# Side-chain changes in a minibinder for an iron-sulfur cluster assembly accessory protein

## The starting design

The starting design was a 73-residue minibinder modelled against an iron-sulfur cluster assembly accessory protein from Methanosarcinaceae. Every structure and effect reported here was computed, not measured.

Target sequence: MVEITDNAAVELKALLEEQGKEGLALRVFVAGMSCCGVQYGMSLEDDISEEHDLVVEDKGLKIVMNKDDADGLSEAKIDYVDGPSGKGFIIDNQNGGGCNTSSCGGGCC

Starting binder sequence: SDIEEVTFTVEVELDDGTIKEITVTITYRKGKPSIHIYVFIIPDDNGDNDWVVNVIFVIDGDEITPTTTYFKR

Folding the sequences together gives this model.
Amino acid sequence: MVEITDNAAVELKALLEEQGKEGLALRVFVAGMSCCGVQYGMSLEDDISEEHDLVVEDKGLKIVMNKDDADGLSEAKIDYVDGPSGKGFIIDNQNGGGCNTSSCGGGCC
Amino acid sequence: SDIEEVTFTVEVELDDGTIKEITVTITYRKGKPSIHIYVFIIPDDNGDNDWVVNVIFVIDGDEITPTTTYFKR
Repeated sequence: MVEITDNAAVELKALLEEQGKEGLALRVFVAGMSCCGVQYGMSLEDDISEEHDLVVEDKGLKIVMNKDDADGLSEAKIDYVDGPSGKGFIIDNQNGGGCNTSSCGGGCC
Repeated sequence: SDIEEVTFTVEVELDDGTIKEITVTITYRKGKPSIHIYVFIIPDDNGDNDWVVNVIFVIDGDEITPTTTYFKR
């Protein structure tokens, strides 16, 4: 199951308030693939398909993902960090893999 | 019909002077508000810490406002 931290939920809700777009759902998706792992994205939108999407509610957010992607996203974690070098969102997925020879054919990144 | 696709290229300069180029393609429904957040992981040479890049697109009507931030985790 996709997990979202309190920090990330607070920041996403703040972003929605700042933009005047309250009520949007949070879609999580695969943005691409690299030799160093899967690249992820999320979007705040109201475009939900009952036929193709899975919806989970957590921390006051409606979290949406395509049913075909749900297994790959089941271990995804959405976090927001505020460190000395900067702050921003992290989408981490232990199922997404990283650089390894089996996935990339031996030498890429 | 109403789906638009836009491709952006951003450059991120790491603390060792290396420049990484990131290409992002967004799709959105014209006329609908949305906010897109792309998260990229760039490993540093030592593997101790990764650079995390956020590319955020705020879409309001026909206006797209991109913002790029990055930090080391």

The binder's third strand lay alongside a target strand, with I35, I37 and V39 making backbone hydrogen bonds to target L44, M42 and Y40. Its fourth and fifth strands, notably N54 and F71, covered the target segment from G86 to I90. Binder R29, K32 and D60 formed salt bridges with target D47, D46 and K21, respectively.

Each round changed the working design, the best binder so far. Residues below belong to the binder unless assigned to the target.

## Round 1: P33M, I35Y, I41H

Compared with the working design, the binder carrying P33M, I35Y and I41H showed no change in predicted affinity. Y35 kept the backbone pairing and contact with target L15 and L44, and H41 gained a hydrogen bond to the backbone of target I91. Contacts with target Q19 and K21 disappeared, possibly offsetting that gain. The changes were not kept.

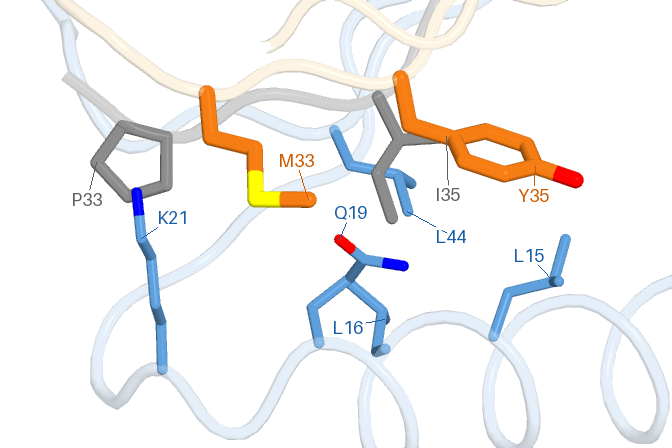
I35Y and P33M near target L15, Q19, K21 and L44, with old side chains gray, new ones orange and target residues blue. Dashes in these pictures mark polar contacts in a single prediction; a bond that most other predictions lack is treated as absent in the text.

## Round 2: P43V, V52I

The affinity of the P43V/V52I variant was estimated to be close to that of the working design. V43, at the end of the third strand, reached target C99. The larger I52 rested against target I90 as valine had, while V39 lost touch with that residue. Neither change was retained.

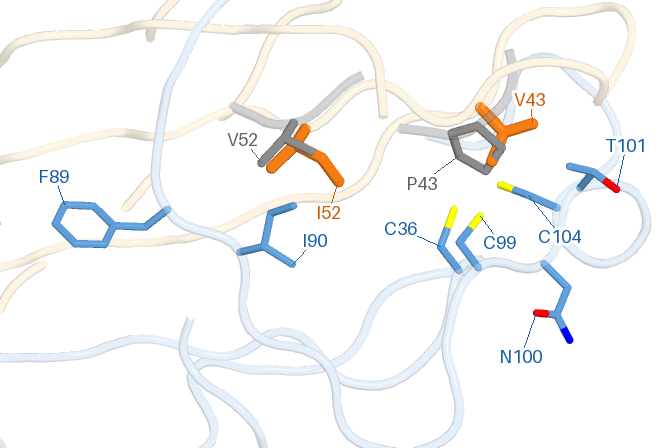
V52I and P43V with target I90 and C99.

## Round 3: P33E, Y70N, F71L

The P33E/Y70N/F71L variant looked like a far worse binder in the prediction and was discarded. It could not be placed reliably on the target. F71 had spread across target V81, G86, K87, G88 and I90, a surface that leucine may cover poorly, although the other changes could also have been responsible.

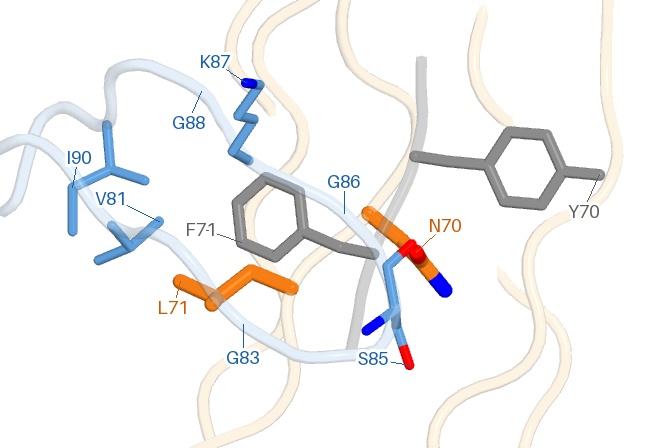
F71L and Y70N with target V81, S85, K87 and I90.

## Round 4: I35M, N54R, R73N

The I35M/N54R/R73N variant was expected to bind far less tightly than the working design and was rejected. No dependable complex emerged. N54 had lain against target G88 and hydrogen-bonded to the backbone of target F89, where a long, charged arginine might not fit. The effects of replacing I35 and R73 could not be separated from this.

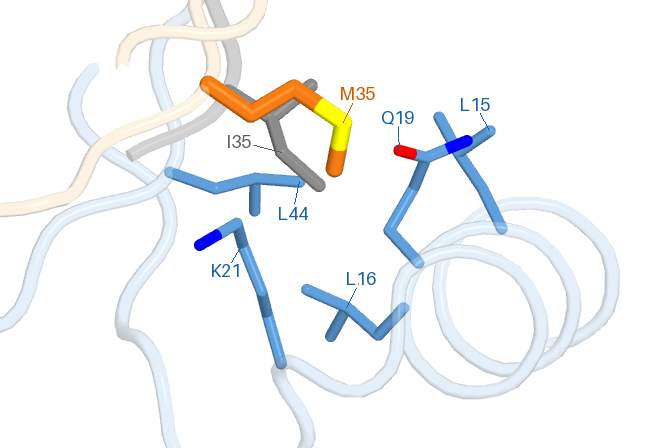
I35M with target L15, Q19 and L44.

## Round 5: K32R, R73N

Once K32R and R73N were introduced, the predicted interaction persisted essentially unaltered. R32 preserved the loop's salt bridge with target D46, while the shorter N73 only grazed target I90. Neither was adopted, but this tolerance suggested that I35M or N54R had mattered more than R73N in round 4.

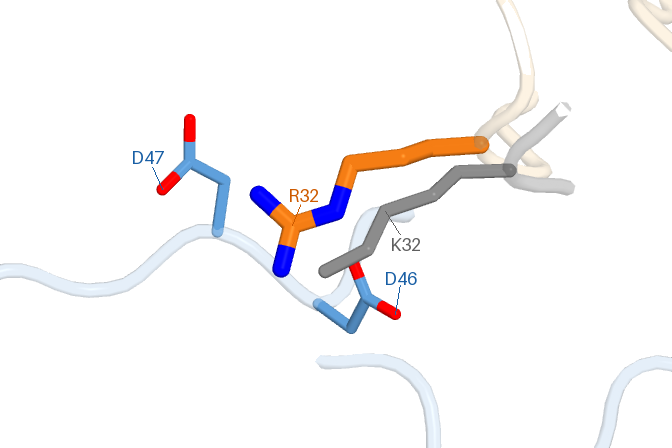
K32R with target D46 and D47.

## Round 6: V52F, K72R

V52F with K72R was computed to be binding-neutral. F52 still leaned on target I90, so this position accepted a large ring. The backbone hydrogen bonds from position 72 to target S85 and from V39 to target Y40 were lost, as was R73's contact with target I90, without evident cost. The working design stayed unchanged.

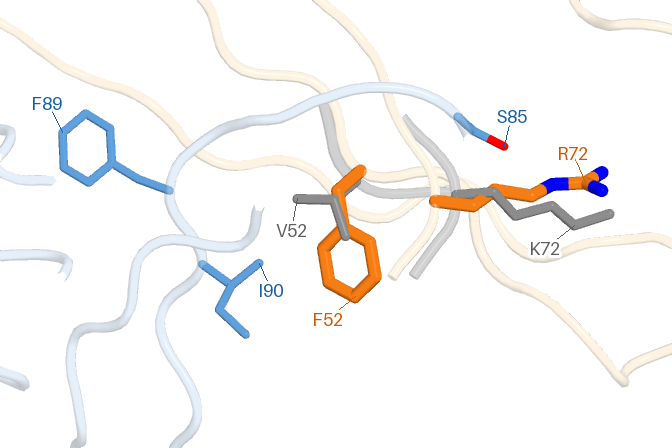
V52F and K72R with target S85, F89 and I90.

## Round 7: S34A, Y38N

Relative to the working design, the binder with S34A and Y38N showed about the same predicted affinity. A34, like serine, only brushed the target. N38 gave up the tyrosine's contact with target F29 and A31, suggesting that this patch contributed little. Both changes were set aside.

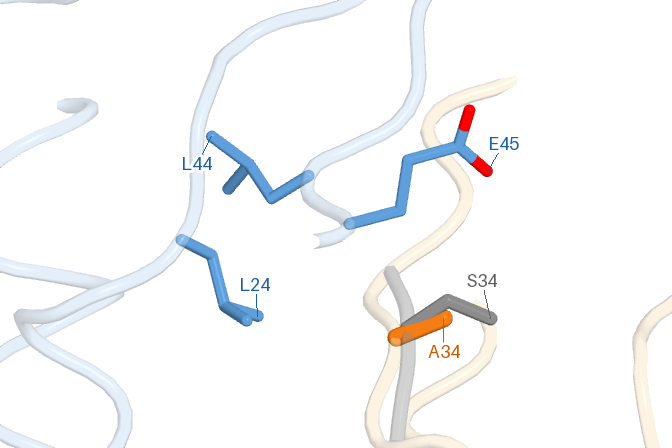
S34A with target L24, L44 and E45.

## Round 8: H36Q, F40Y, T69E

The affinity of the H36Q/F40Y/T69E variant was estimated to be higher, and it became the working design. Q36 and Y40 met target S43 and Q39 as their predecessors had, and E69 remained marginal to target K87. Nearby, Y70 gained a backbone hydrogen bond with target K87 and F71 reached target F89, although V39 left target F89 and I90. Better seating of the fifth strand may explain the gain, but no single change could be credited.

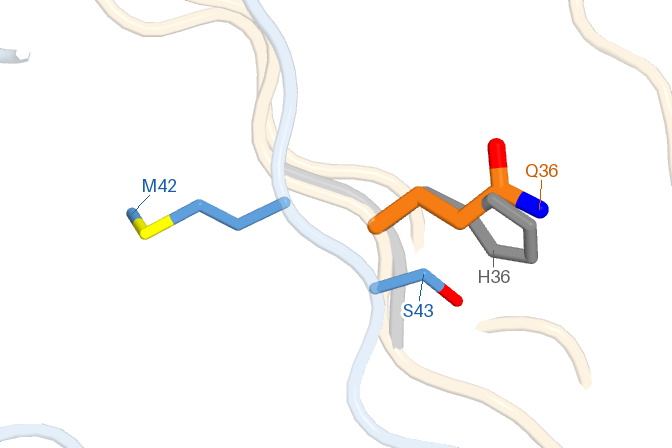
H36Q with target M42 and S43.

## Round 9: I35E, I37V

The I35E/I37V variant was modelled as a worse binder and was dropped. E35 hydrogen-bonded to target Q19 but lost side-chain contact with target L15 and L44, and the shorter V37 no longer reached target F89. Both stayed paired to the target backbone, so reduced hydrophobic contact was a likely cause. Y70's bond to target K87 also lapsed.

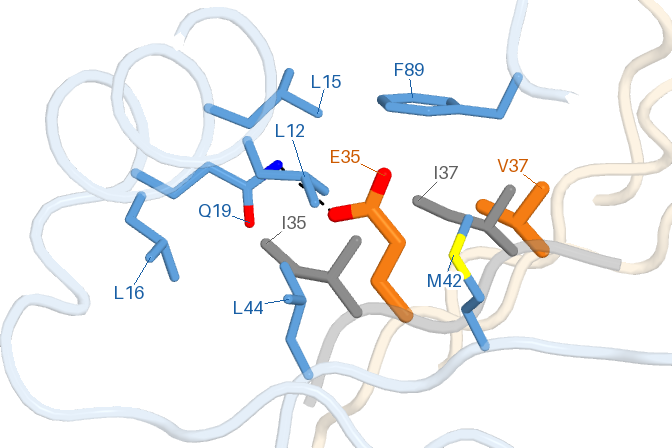
I35E and I37V with target L15, Q19, M42, L44 and F89.

## Round 10: K32R, E69D

The K32R/E69D variant was expected to bind about as well as the working design. R32 formed salt bridges with both target D46 and D47, while D69 stayed peripheral and Y70 lost its bond to target K87. These effects may have cancelled, and the pair was not carried forward.

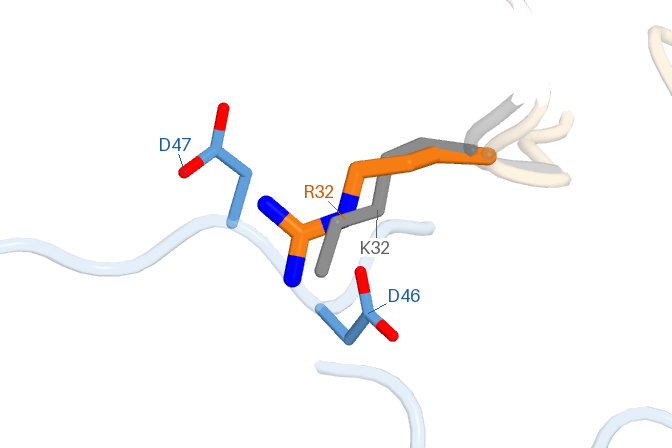
K32R beside target D46 and D47.

## Round 11: P33Q, S34D, K72E

With P33Q, S34D and K72E introduced, the predicted interaction weakened sharply, and the variant was discarded. Its position on the target was uncertain. D34 would have brought negative charge near target E45, and E72 reversed a charge beside target S85. Repulsion was plausible, but so was an effect of removing the loop's rigid proline.

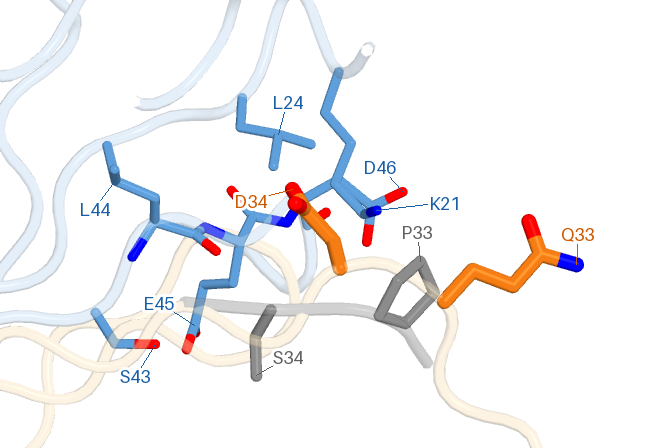
P33Q and S34D, laid onto the earlier design's pose, with target K21, E45 and D46.

## Round 12: S34E, N46A

S34E with N46A was a predicted loss for binding and was not kept. E34 hydrogen-bonded to target S43 but sat close to the like charge of target E45, whereas position 46 made no lasting contact before or after. As neutral alanine had been tolerated at 34, repulsion seemed a likely cause. The fifth strand also lost its Y70 bond to target K87.

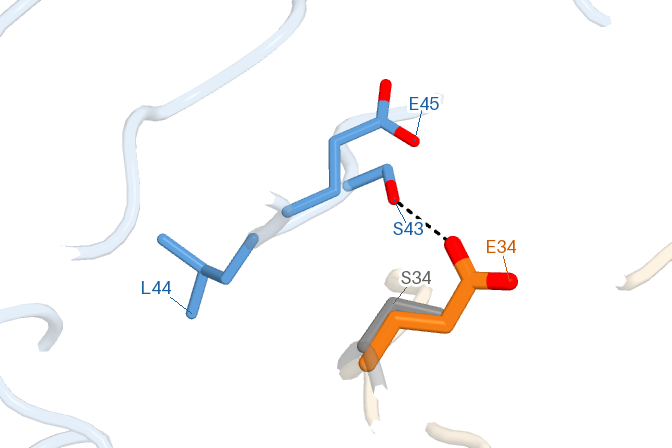
S34E with target S43, L44 and E45.

## Round 13: I37W, Y70S

Against the working design, the binder carrying I37W and Y70S showed little change in predicted affinity. W37 extended beyond target M42 and F89 to target L12, L15 and L44, but I35 lost side-chain contact with target Q19 and L44, suggesting a trade between neighbours. S70 kept the bond to target K87, which involves only backbone atoms. Neither change was retained.

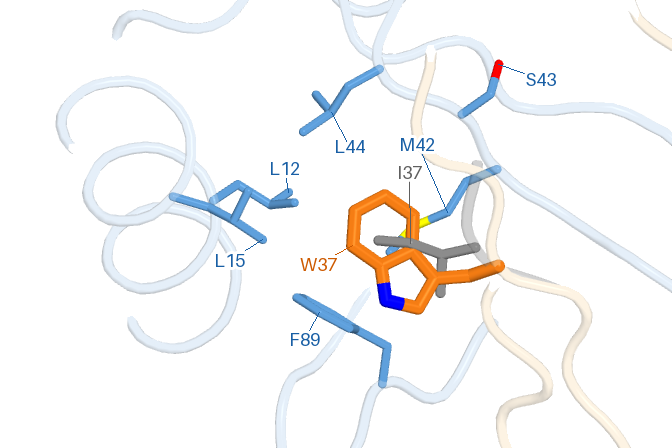
I37W with target L12, L15, M42, L44 and F89.

## Round 14: V39I, E69T

The affinity of the V39I/E69T variant was estimated to exceed that of the working design, which it replaced. V39's side chain had been touching only target I91, whereas the longer I39 also reached target F89 and I90 while staying paired with target Y40. The restored T69 hydrogen-bonded to the backbone of target K87. Either could have helped, despite F71 leaving target F89.

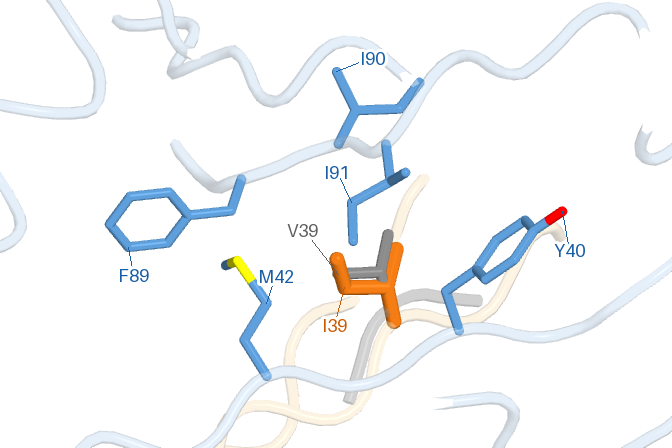
V39I with target Y40, F89, I90 and I91.

## Round 15: K32R, Y40H, I41T

The K32R/Y40H/I41T variant looked like a worse binder in the model and was rejected. Binder Y40 had by now both lain against and hydrogen-bonded to target Q39, which H40 scarcely reached. T41 made no stable contact, and T69 and Y70 lost their bonds to target K87. These losses probably outweighed R32's added contact with target D47.

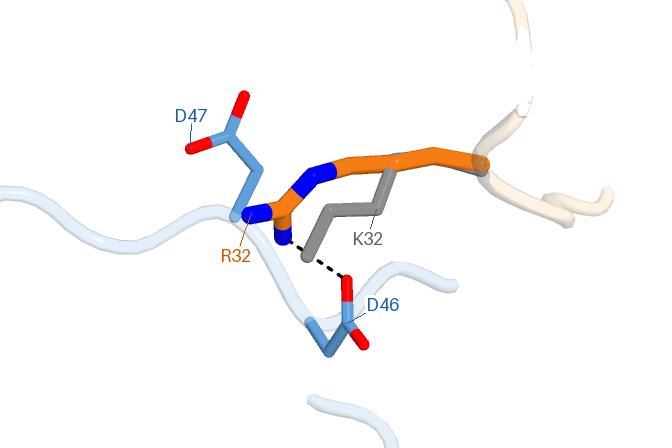
K32R next to target D46 and D47.

## Round 16: K32R, Y40F, T69D

The K32R/Y40F/T69D variant was expected to bind much less tightly and was not adopted. R32 kept its salt bridge, but F40 lacked the hydroxyl to bond with target Q39, and D69 lost the bond to the backbone of target K87. The binder also shifted on the target. Earlier designs had accommodated each of these residues, so the contacts did not fully explain the size of the loss.

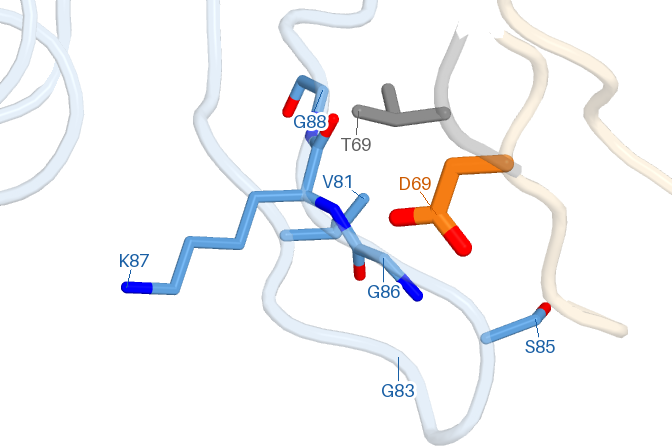
T69D with target S85, G86, K87 and G88.

## Round 17: I35W, I37S, K72Y

After I35W, I37S and K72Y were introduced, the modelled interaction weakened greatly, and the variant was dropped. S37 kept its backbone pairing but lost side-chain contact with target M42 and F89. W35 reached target F89, while N54 no longer nestled against target G88 and F89, and Y72 lost the bond to target S85. Bulk at 35 apparently could not replace a hydrophobic residue at 37, though neither change was tested alone.

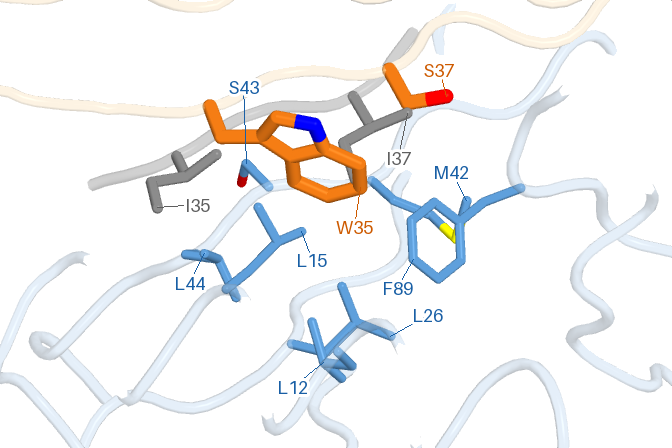
I35W and I37S with target L15, M42, L44 and F89.

## Round 18: K32R, D50L

K32R with D50L was a predicted gain for binding, and both changes were kept. D50, on the fourth strand, had made no lasting contact, whereas the nonpolar L50 settled against target C99 and T101. R32 held the salt bridge with target D46 and also lay against target D47. Since K32R had accompanied no earlier gain, L50 was the likelier contributor, although it was never isolated.

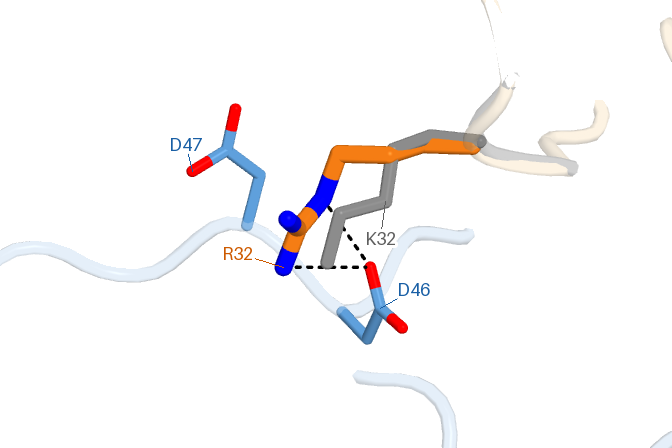
K32R alongside target D46 and D47.

## The final design and what the target favors

The round 18 design was the best overall. It differed from the start by K32R, H36Q, V39I, F40Y and D50L, and was predicted to bind far better, with a confidently modelled interface.

Final binder sequence: SDIEEVTFTVEVELDDGTIKEITVTITYRKGRPSIQIYIYIIPDDNGDNLWVVNVIFVIDGDEITPTTTYFKR

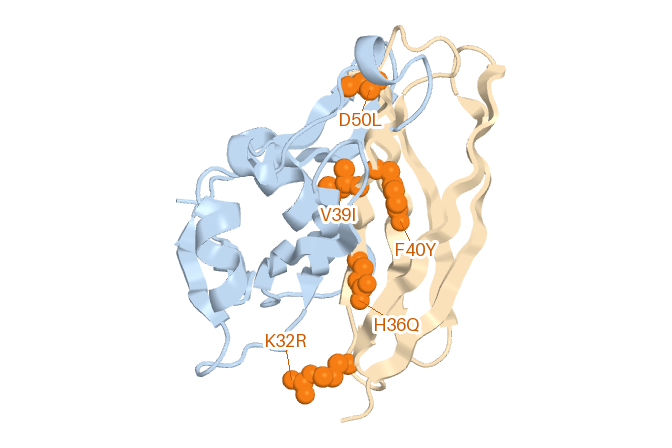
The final complex, with the target pale blue, the binder pale orange and side chains that differ from the start as orange spheres.

The predictions favored a binder strand paired with target Y40, M42 and L44, carrying hydrophobic side chains at 35, 37 and 39. Isoleucine suited all three, together covering target L15, L44, M42 and F89 to I91. Around this core, the best design had a hydrogen-bonding tyrosine at 40 for target Q39, leucine at 50 for target C99 and T101, and basic residues at 29 and 32 for target D47 and D46. Along target G86 to I90, it kept a compact asparagine at 54, a hydrogen-bonding threonine at 69 and an aromatic ring at 71. Positions 38, 52 and 73 appeared more forgiving.

With the caveat that changes were always made in groups, the predictions argued against acidic residues at 34 near target E45, charge at 35, smaller side chains at 37, and changes that loosen the hydrogen bonds to target Q39 and K87.